# Side-chain substitutions in a minibinder against a PTS EIIA domain

A histidine on a β-strand, flanked by hydrophobic side chains and several basic ones, marked the binding site on the target, a bacterial PTS EIIA type-2 domain-containing protein. A 68-residue minibinder faced it with two helices and their connecting loop.

Target sequence: MLANQEEKWEKLKVLDFLDPASVVVDLAATHKRAALEELASLLEKSGKVRDAKATVDILLEREKLGSTGIGQGIAIPHAKTDQTTQVAAAFGLSRRGVQFDALDGEPVYIFFLLVAPPDAAGLHLKALARISRLLKDKFFRQSLRDVKDAVEVLKIIRDEDQY

Starting binder: QRRKEREEEFREQYKAIERFFRNIQKYYISDGELSREERREFYRIFEEFLRQVRREFRRRRRRRRRRR

All structures and binding outcomes here were computed, not measured.

Helix 1 of the binder lay across that histidine, target His78, while helix 2 met the target helix bearing Leu125 and Arg133. At each step a script made substitutions in the template, meaning the best design so far, and only an improved variant replaced it.

## Step 1: R19W

R19W was predicted to impair binding and was discarded. In binder helix 1, Arg19 had rested against target Leu103. The tryptophan variant could not be placed reliably, so its contacts offered no explanation.

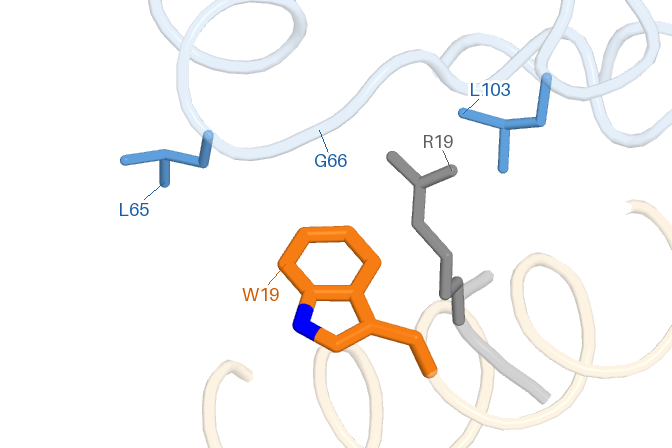
R19W near target Leu65, Gly66 and Leu103, with the old side chain gray, the new one orange and target residues blue. These views use one predicted model apiece and draw its polar contacts as dashes; the description keeps to bonds found in a majority of the models.

## Step 2: F49I

With F49I, predicted affinity was higher, and the variant became the template. Phe49, in binder helix 2, had touched target Ser132; isoleucine reached Arg133 as well. The smaller, branched side chain may have fitted this helical surface better than a flat ring.

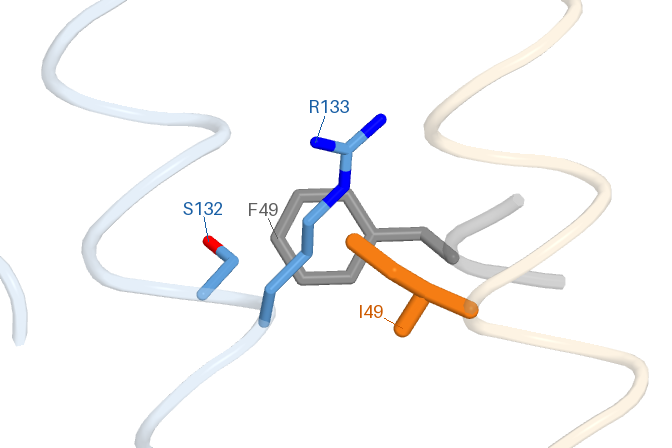
F49I beside target Ser132 and Arg133, with the old binder laid onto the new pose.

## Step 3: F20L

F20L brought a large predicted loss and was rejected. From binder helix 1, Phe20 had covered target Thr68, Ile70, Ile76 and His78, whereas the variant had no dependable pose. Leucine is also hydrophobic, so the patch probably needed the breadth and shape of the phenyl ring.

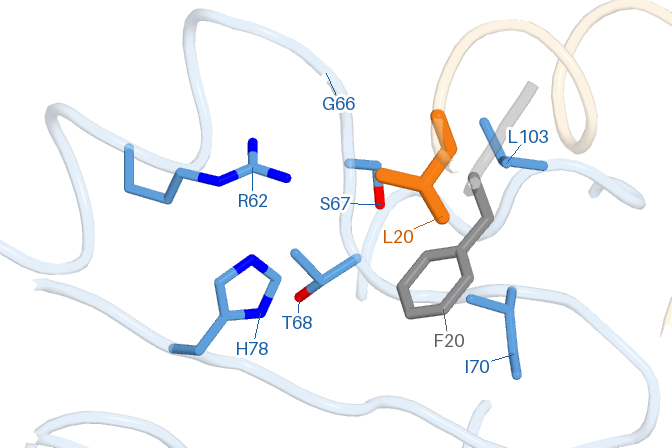
F20L among target Thr68, Ile70, His78 and Leu103.

## Step 4: R19F, Y28M and I45M

Together, R19F, Y28M and I45M lowered predicted affinity, and the template stood. Binder Phe19 added target Gly66 to its Leu103 contact, and binder Met45 touched target Ala129 as isoleucine had. Late in helix 1, Met28 exchanged target His78, Lys80 and Leu128 for Ala121 and Leu125, and lost the tyrosine's hydrogen bond to His124. No single substitution could be blamed.

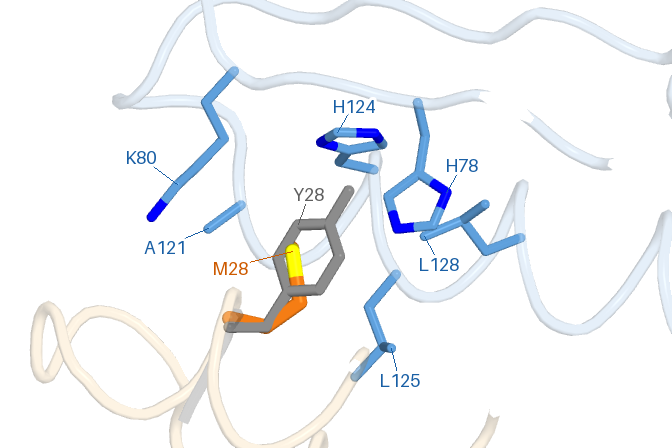
Y28M with target His78, Lys80, Ala121, His124, Leu125 and Leu128.

## Step 5: I24T

I24T left predicted binding about the same and was not adopted. In binder helix 1, packing against target His78 gave way to a hydrogen bond from threonine to target Arg62. The polar contact may have compensated for the nonpolar one.

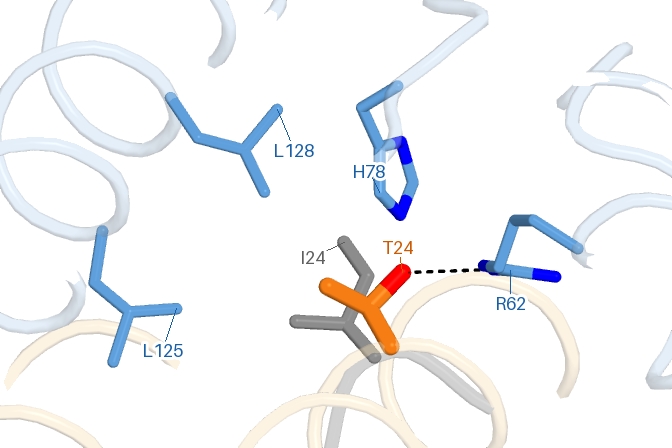
I24T near target Arg62, His78, Leu125 and Leu128.

## Step 6: I17Y, F20V and Q52D

The variant carrying I17Y, F20V and Q52D was predicted to bind more weakly and was dropped. In helix 1, Tyr17 lay against target Ile70 and hydrogen-bonded to Gln72; in helix 2, Asp52 formed a salt bridge with target Lys136. Binder Val20, however, reached only target Ile70 and Leu103. Given step 3, losing the ring plausibly outweighed the new polar contacts.

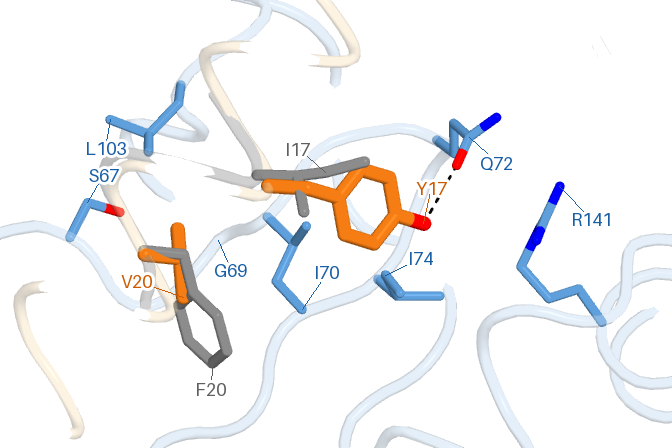
F20V and I17Y near target Ile70, Gln72 and Leu103.

## Step 7: A16N, Y28F and V53M

A16N, Y28F and V53M gave a predicted gain, and all three entered the template. In helix 1, Asn16 stayed against target Leu103, while Met53 in helix 2 grazed target Lys136. Binder Phe28 lost target His78 and the hydrogen bond to His124, but still touched Lys80, His124 and Leu128 and added Ala121 and Leu125. The tyrosine hydroxyl was thus dispensable in this combination, although the source of the gain was not isolated.

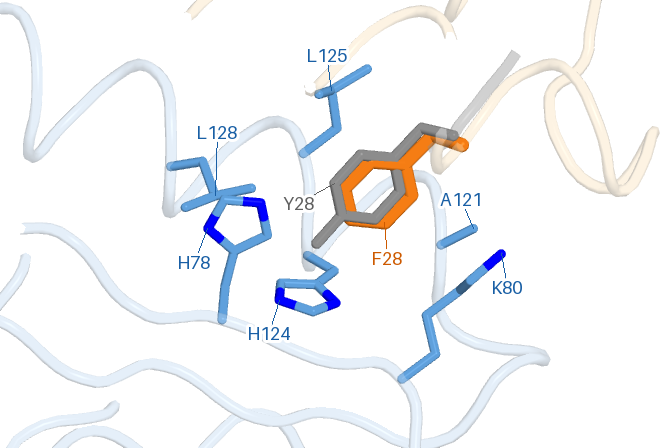
Y28F among target Lys80, Ala121, His124, Leu125 and Leu128.

## Step 8: I17M, R19L and F28I

Combining I17M, R19L and F28I was predicted to improve binding, and the set was carried forward. Binder Met17 settled against target Ile70, which isoleucine had only brushed, and binder Leu19 gave target Leu103 a nonpolar partner. Binder Ile28 retained target Ala121, His124 and Leu125 but released Lys80 and Leu128. Other contacts came and went, so better hydrophobic matching along the target's loops was only one possible cause.

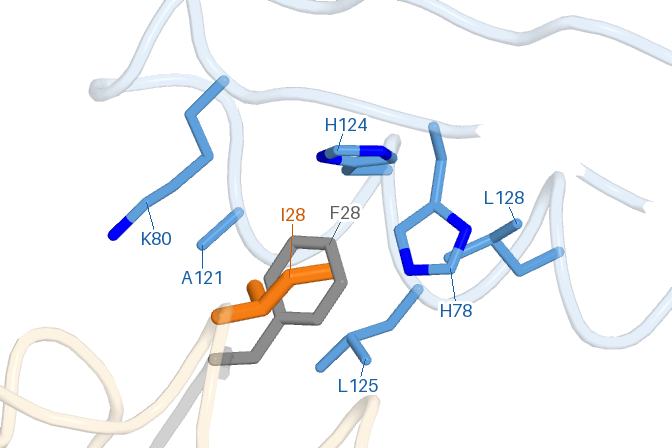
F28I with target Lys80, Ala121, His124, Leu125 and Leu128.

## Step 9: E33S

E33S made the design more likely to bind, by the model, and joined the template. In the binder's loop, Glu33 had skimmed target Pro118, Asp119 and Ala121; serine skimmed only Ala121. No new contact explained the gain, though removing a negative charge near Asp119 may have eased repulsion.

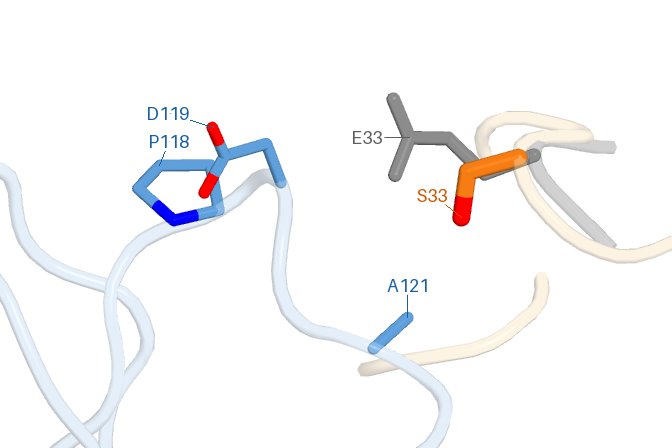
E33S beside target Pro118, Asp119 and Ala121.

## Step 10: I24T, S30E and E38N

Predicted affinity fell with I24T, S30E and E38N, and none was kept. Binder Thr24 hydrogen-bonded to target Arg62 and His78 but lacked isoleucine's contact with Leu128, and binder Lys26 left target Leu65. Positions 30 in helix 1 and 38 in helix 2 had no lasting target contact before or after, leaving the cause uncertain.

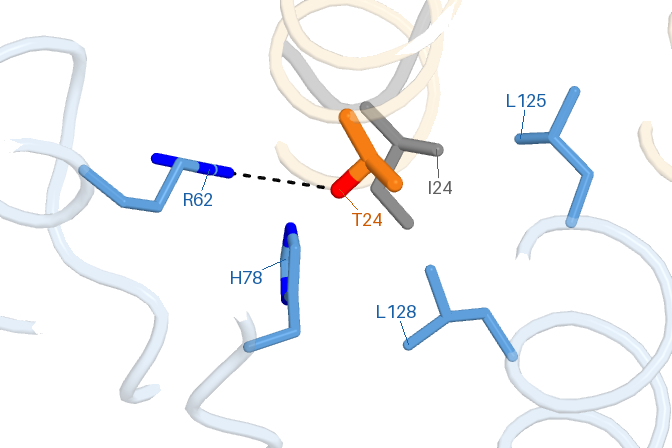
I24T with target Arg62, His78, Leu125 and Leu128.

## Step 11: F20M, Y27E and I28V

F20M, Y27E and I28V were predicted to impair binding severely and were rejected. No trustworthy pose emerged. In helix 1 of the template, Tyr27 had lain against target Arg62, His78, Ala79 and Lys80, hydrogen-bonding to the last. Removing both this ring and that of binder Phe20, while shortening residue 28, probably stripped away too much packing.

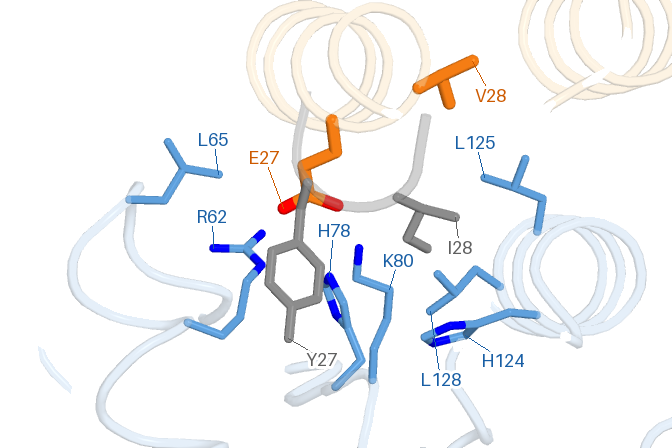
Y27E and I28V near target Arg62, His78, Lys80 and His124, with the variant laid onto the earlier pose.

## Step 12: I28F

The reversal I28F made little difference to predicted affinity, so the template kept Ile28. Phenylalanine regained target Lys80 and Leu128, but other contacts lapsed, including the hydrogen bond from binder Gln13 to target Gln72. Either side chain seemed to serve, suggesting that the gain in step 8 owed more to I17M, R19L or both.

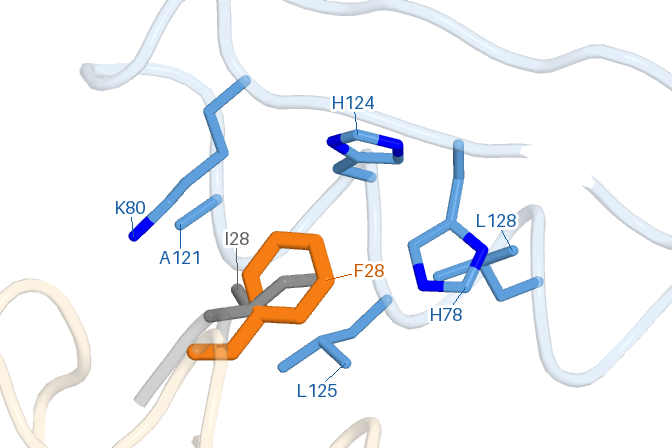
I28F among target Lys80, Ala121, His124, Leu125 and Leu128.

## Step 13: Y27Q, I49L and M53Q

With Y27Q, I49L and M53Q, the design was predicted to bind far more weakly and was set aside. The pose shifted, and binder Gln27 made only glancing contact with target Arg62 and Leu125. In helix 2, Leu49 held target Lys136 but lost Ala129 and Arg133, while residue 53 moved from target Lys136 to a hydrogen bond with Gln72. Loss of the tyrosine was a likely contributor, though it was not isolated here.

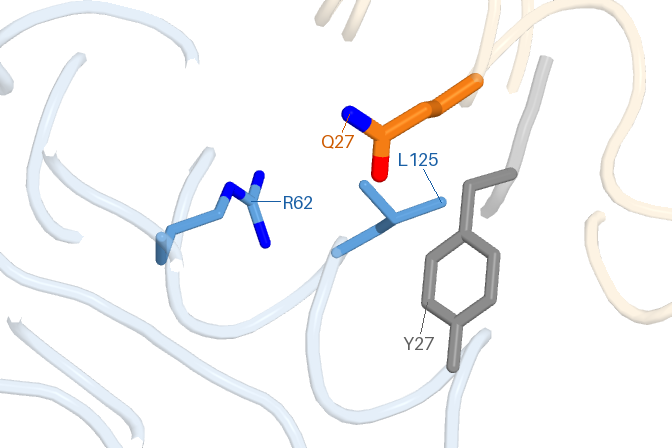
Y27Q near target Arg62 and Leu125, with the old binder laid onto the new pose.

## Step 14: E38N

Alone, E38N produced a predicted loss, and the template retained Glu38. The glutamate had no persistent target contact, and asparagine scarcely reached target Trp9. Elsewhere in helix 2, Phe42 lost target Gly122 and Lys126, and Ile49 lost target Lys136. The effect was perhaps indirect, with the negative charge helping to position the helix near a basic surface.

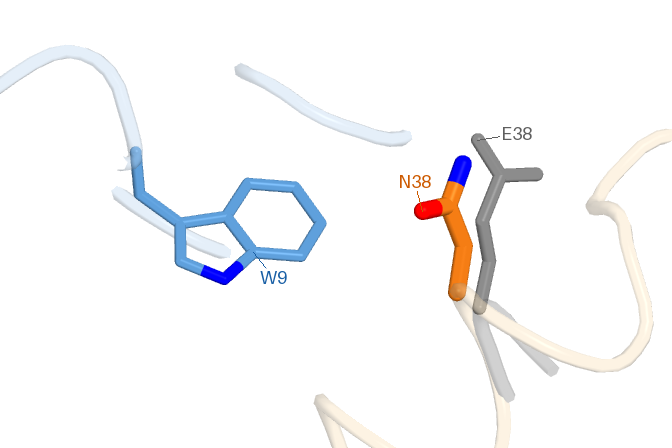
E38N beside target Trp9.

## Step 15: F20Y, I28M and I49W

Predicted affinity was much lower after F20Y, I28M and I49W, which were discarded. Binder Tyr20 kept target Thr68, Ile70 and Ile76 but lost His78, and binder Met28 traded target Ala121 for Lys80 and Leu128. Binder Trp49 left target Ala129 and Arg133 and spread over Ile70, Ile74, Ser132, Leu135 and Lys136. A poorly accommodated hydroxyl or the bulky indole could have disturbed the fit, despite the tryptophan's wider reach.

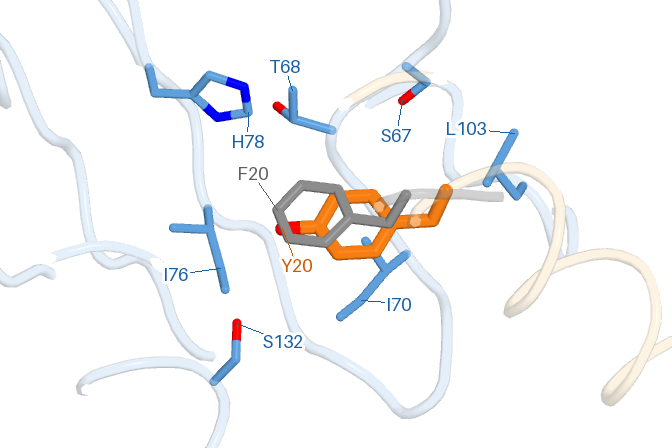
F20Y among target Thr68, Ile70, Ile76 and His78.

## Step 16: S30E

S30E was essentially neutral for predicted binding, and the template was unchanged. Neither side chain engaged the target steadily, although binder Gln13 lost its hydrogen bond to target Gln72. With I24T also neutral on an earlier template, E38N became the likeliest cause of the loss in step 10.

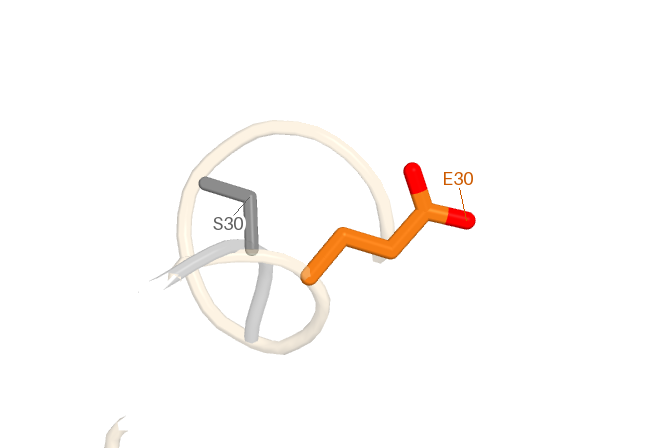
S30E, with no target residue close enough to be drawn.

## Step 17: M17V

M17V left the design less likely to bind, by the model, so methionine stayed. Binder Val17 touched target Lys136 instead of Ile70, and contacts along helix 2 rearranged. Methionine's length and flexibility may have helped it reach Ile70; valine is also less favorable in a helix.

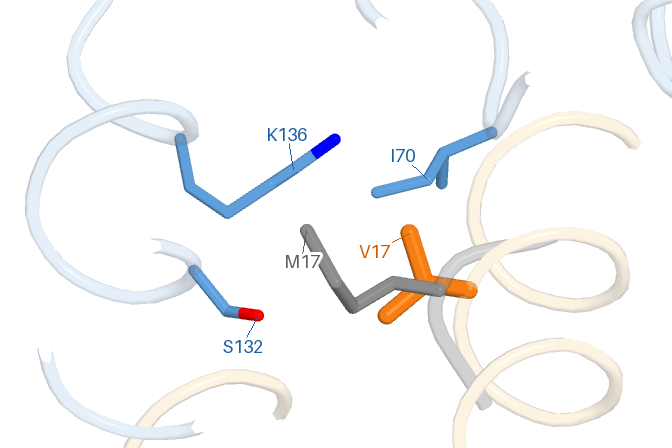
M17V near target Ile70, Ser132 and Lys136.

## Step 18: N23W

Predicted affinity hardly moved with N23W, which was not retained. In binder helix 1, tryptophan kept asparagine's contact with target Leu65 and added Gly66 and Leu103. Meanwhile, binder Leu19 lost target Leu103 and binder Gln13 lost its hydrogen bond, so the ring seemed to redistribute contacts without net benefit.

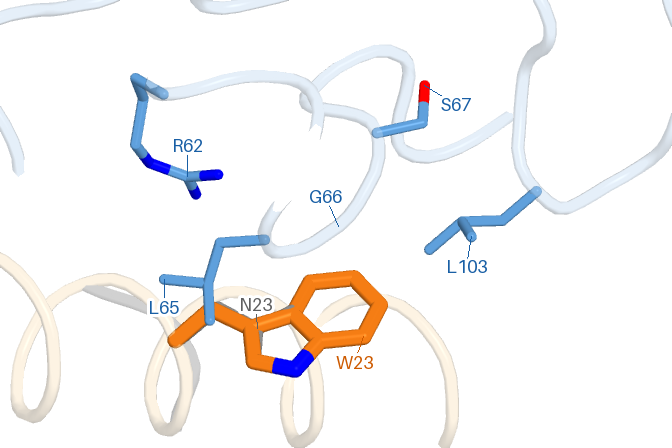
N23W beside target Leu65, Gly66 and Leu103.

## Step 19: Y27F

Y27F caused a large predicted loss and was rejected. Binder Phe27 still lay against target Arg62, His78 and Ala79, and its backbone still hydrogen-bonded to Lys80. Gone were the packing against Lys80 and the bond from the tyrosine hydroxyl to that residue's backbone, along with some contacts elsewhere. Since only the hydroxyl had been removed, its hydrogen bond probably anchored this end of helix 1.

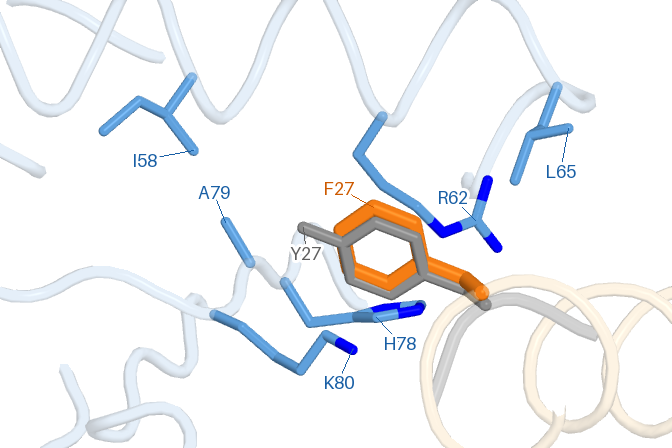
Y27F among target Arg62, Leu65, His78, Ala79 and Lys80.

## The resulting design: A16N, I17M, R19L, Y28I, E33S, F49I and V53M

The template from step 9 was the best design overall. It was predicted to bind far more tightly than the starting binder, with a confidently modelled interface.

Final binder: QRRKEREEEFREQYKNMELFFRNIQKYIISDGSLSREERREFYRIFEEILRQMRREFRRRRRRRRRRR

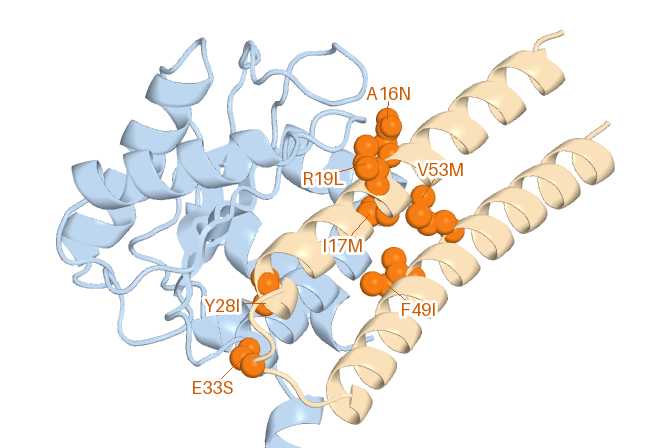
The final complex, with the target pale blue, the binder pale orange and side chains that differ from the start as orange spheres.

## What the target wanted from a binder

The predictions favored two aromatic anchors on binder helix 1: Phe20 against target Thr68, Ile70, Ile76 and His78, and Tyr27 with its hydroxyl bonded to the backbone of target Lys80. Every variant that altered either had lower predicted affinity, and even the conservative F20L and Y27F were very costly.

Around these anchors, the model preferred mostly nonpolar side chains: methionine at 17 against target Ile70, isoleucine or phenylalanine at 28 against target His124 and Leu125, and isoleucine at 49 against the target helix bearing Arg133. Binder Asn16, Leu19 and Met53 were supported only as members of combinations. At the margins, the predictions favored serine over glutamate at binder position 33, near target Asp119, but glutamate over asparagine at position 38.

By these predictions, a designer should avoid replacing either anchor, shortening residue 17 to valine, or adding bulk merely to touch more surface. Tryptophan was unfavorable at binder position 19, neutral at 23, and part of a strongly unfavorable combination at 49.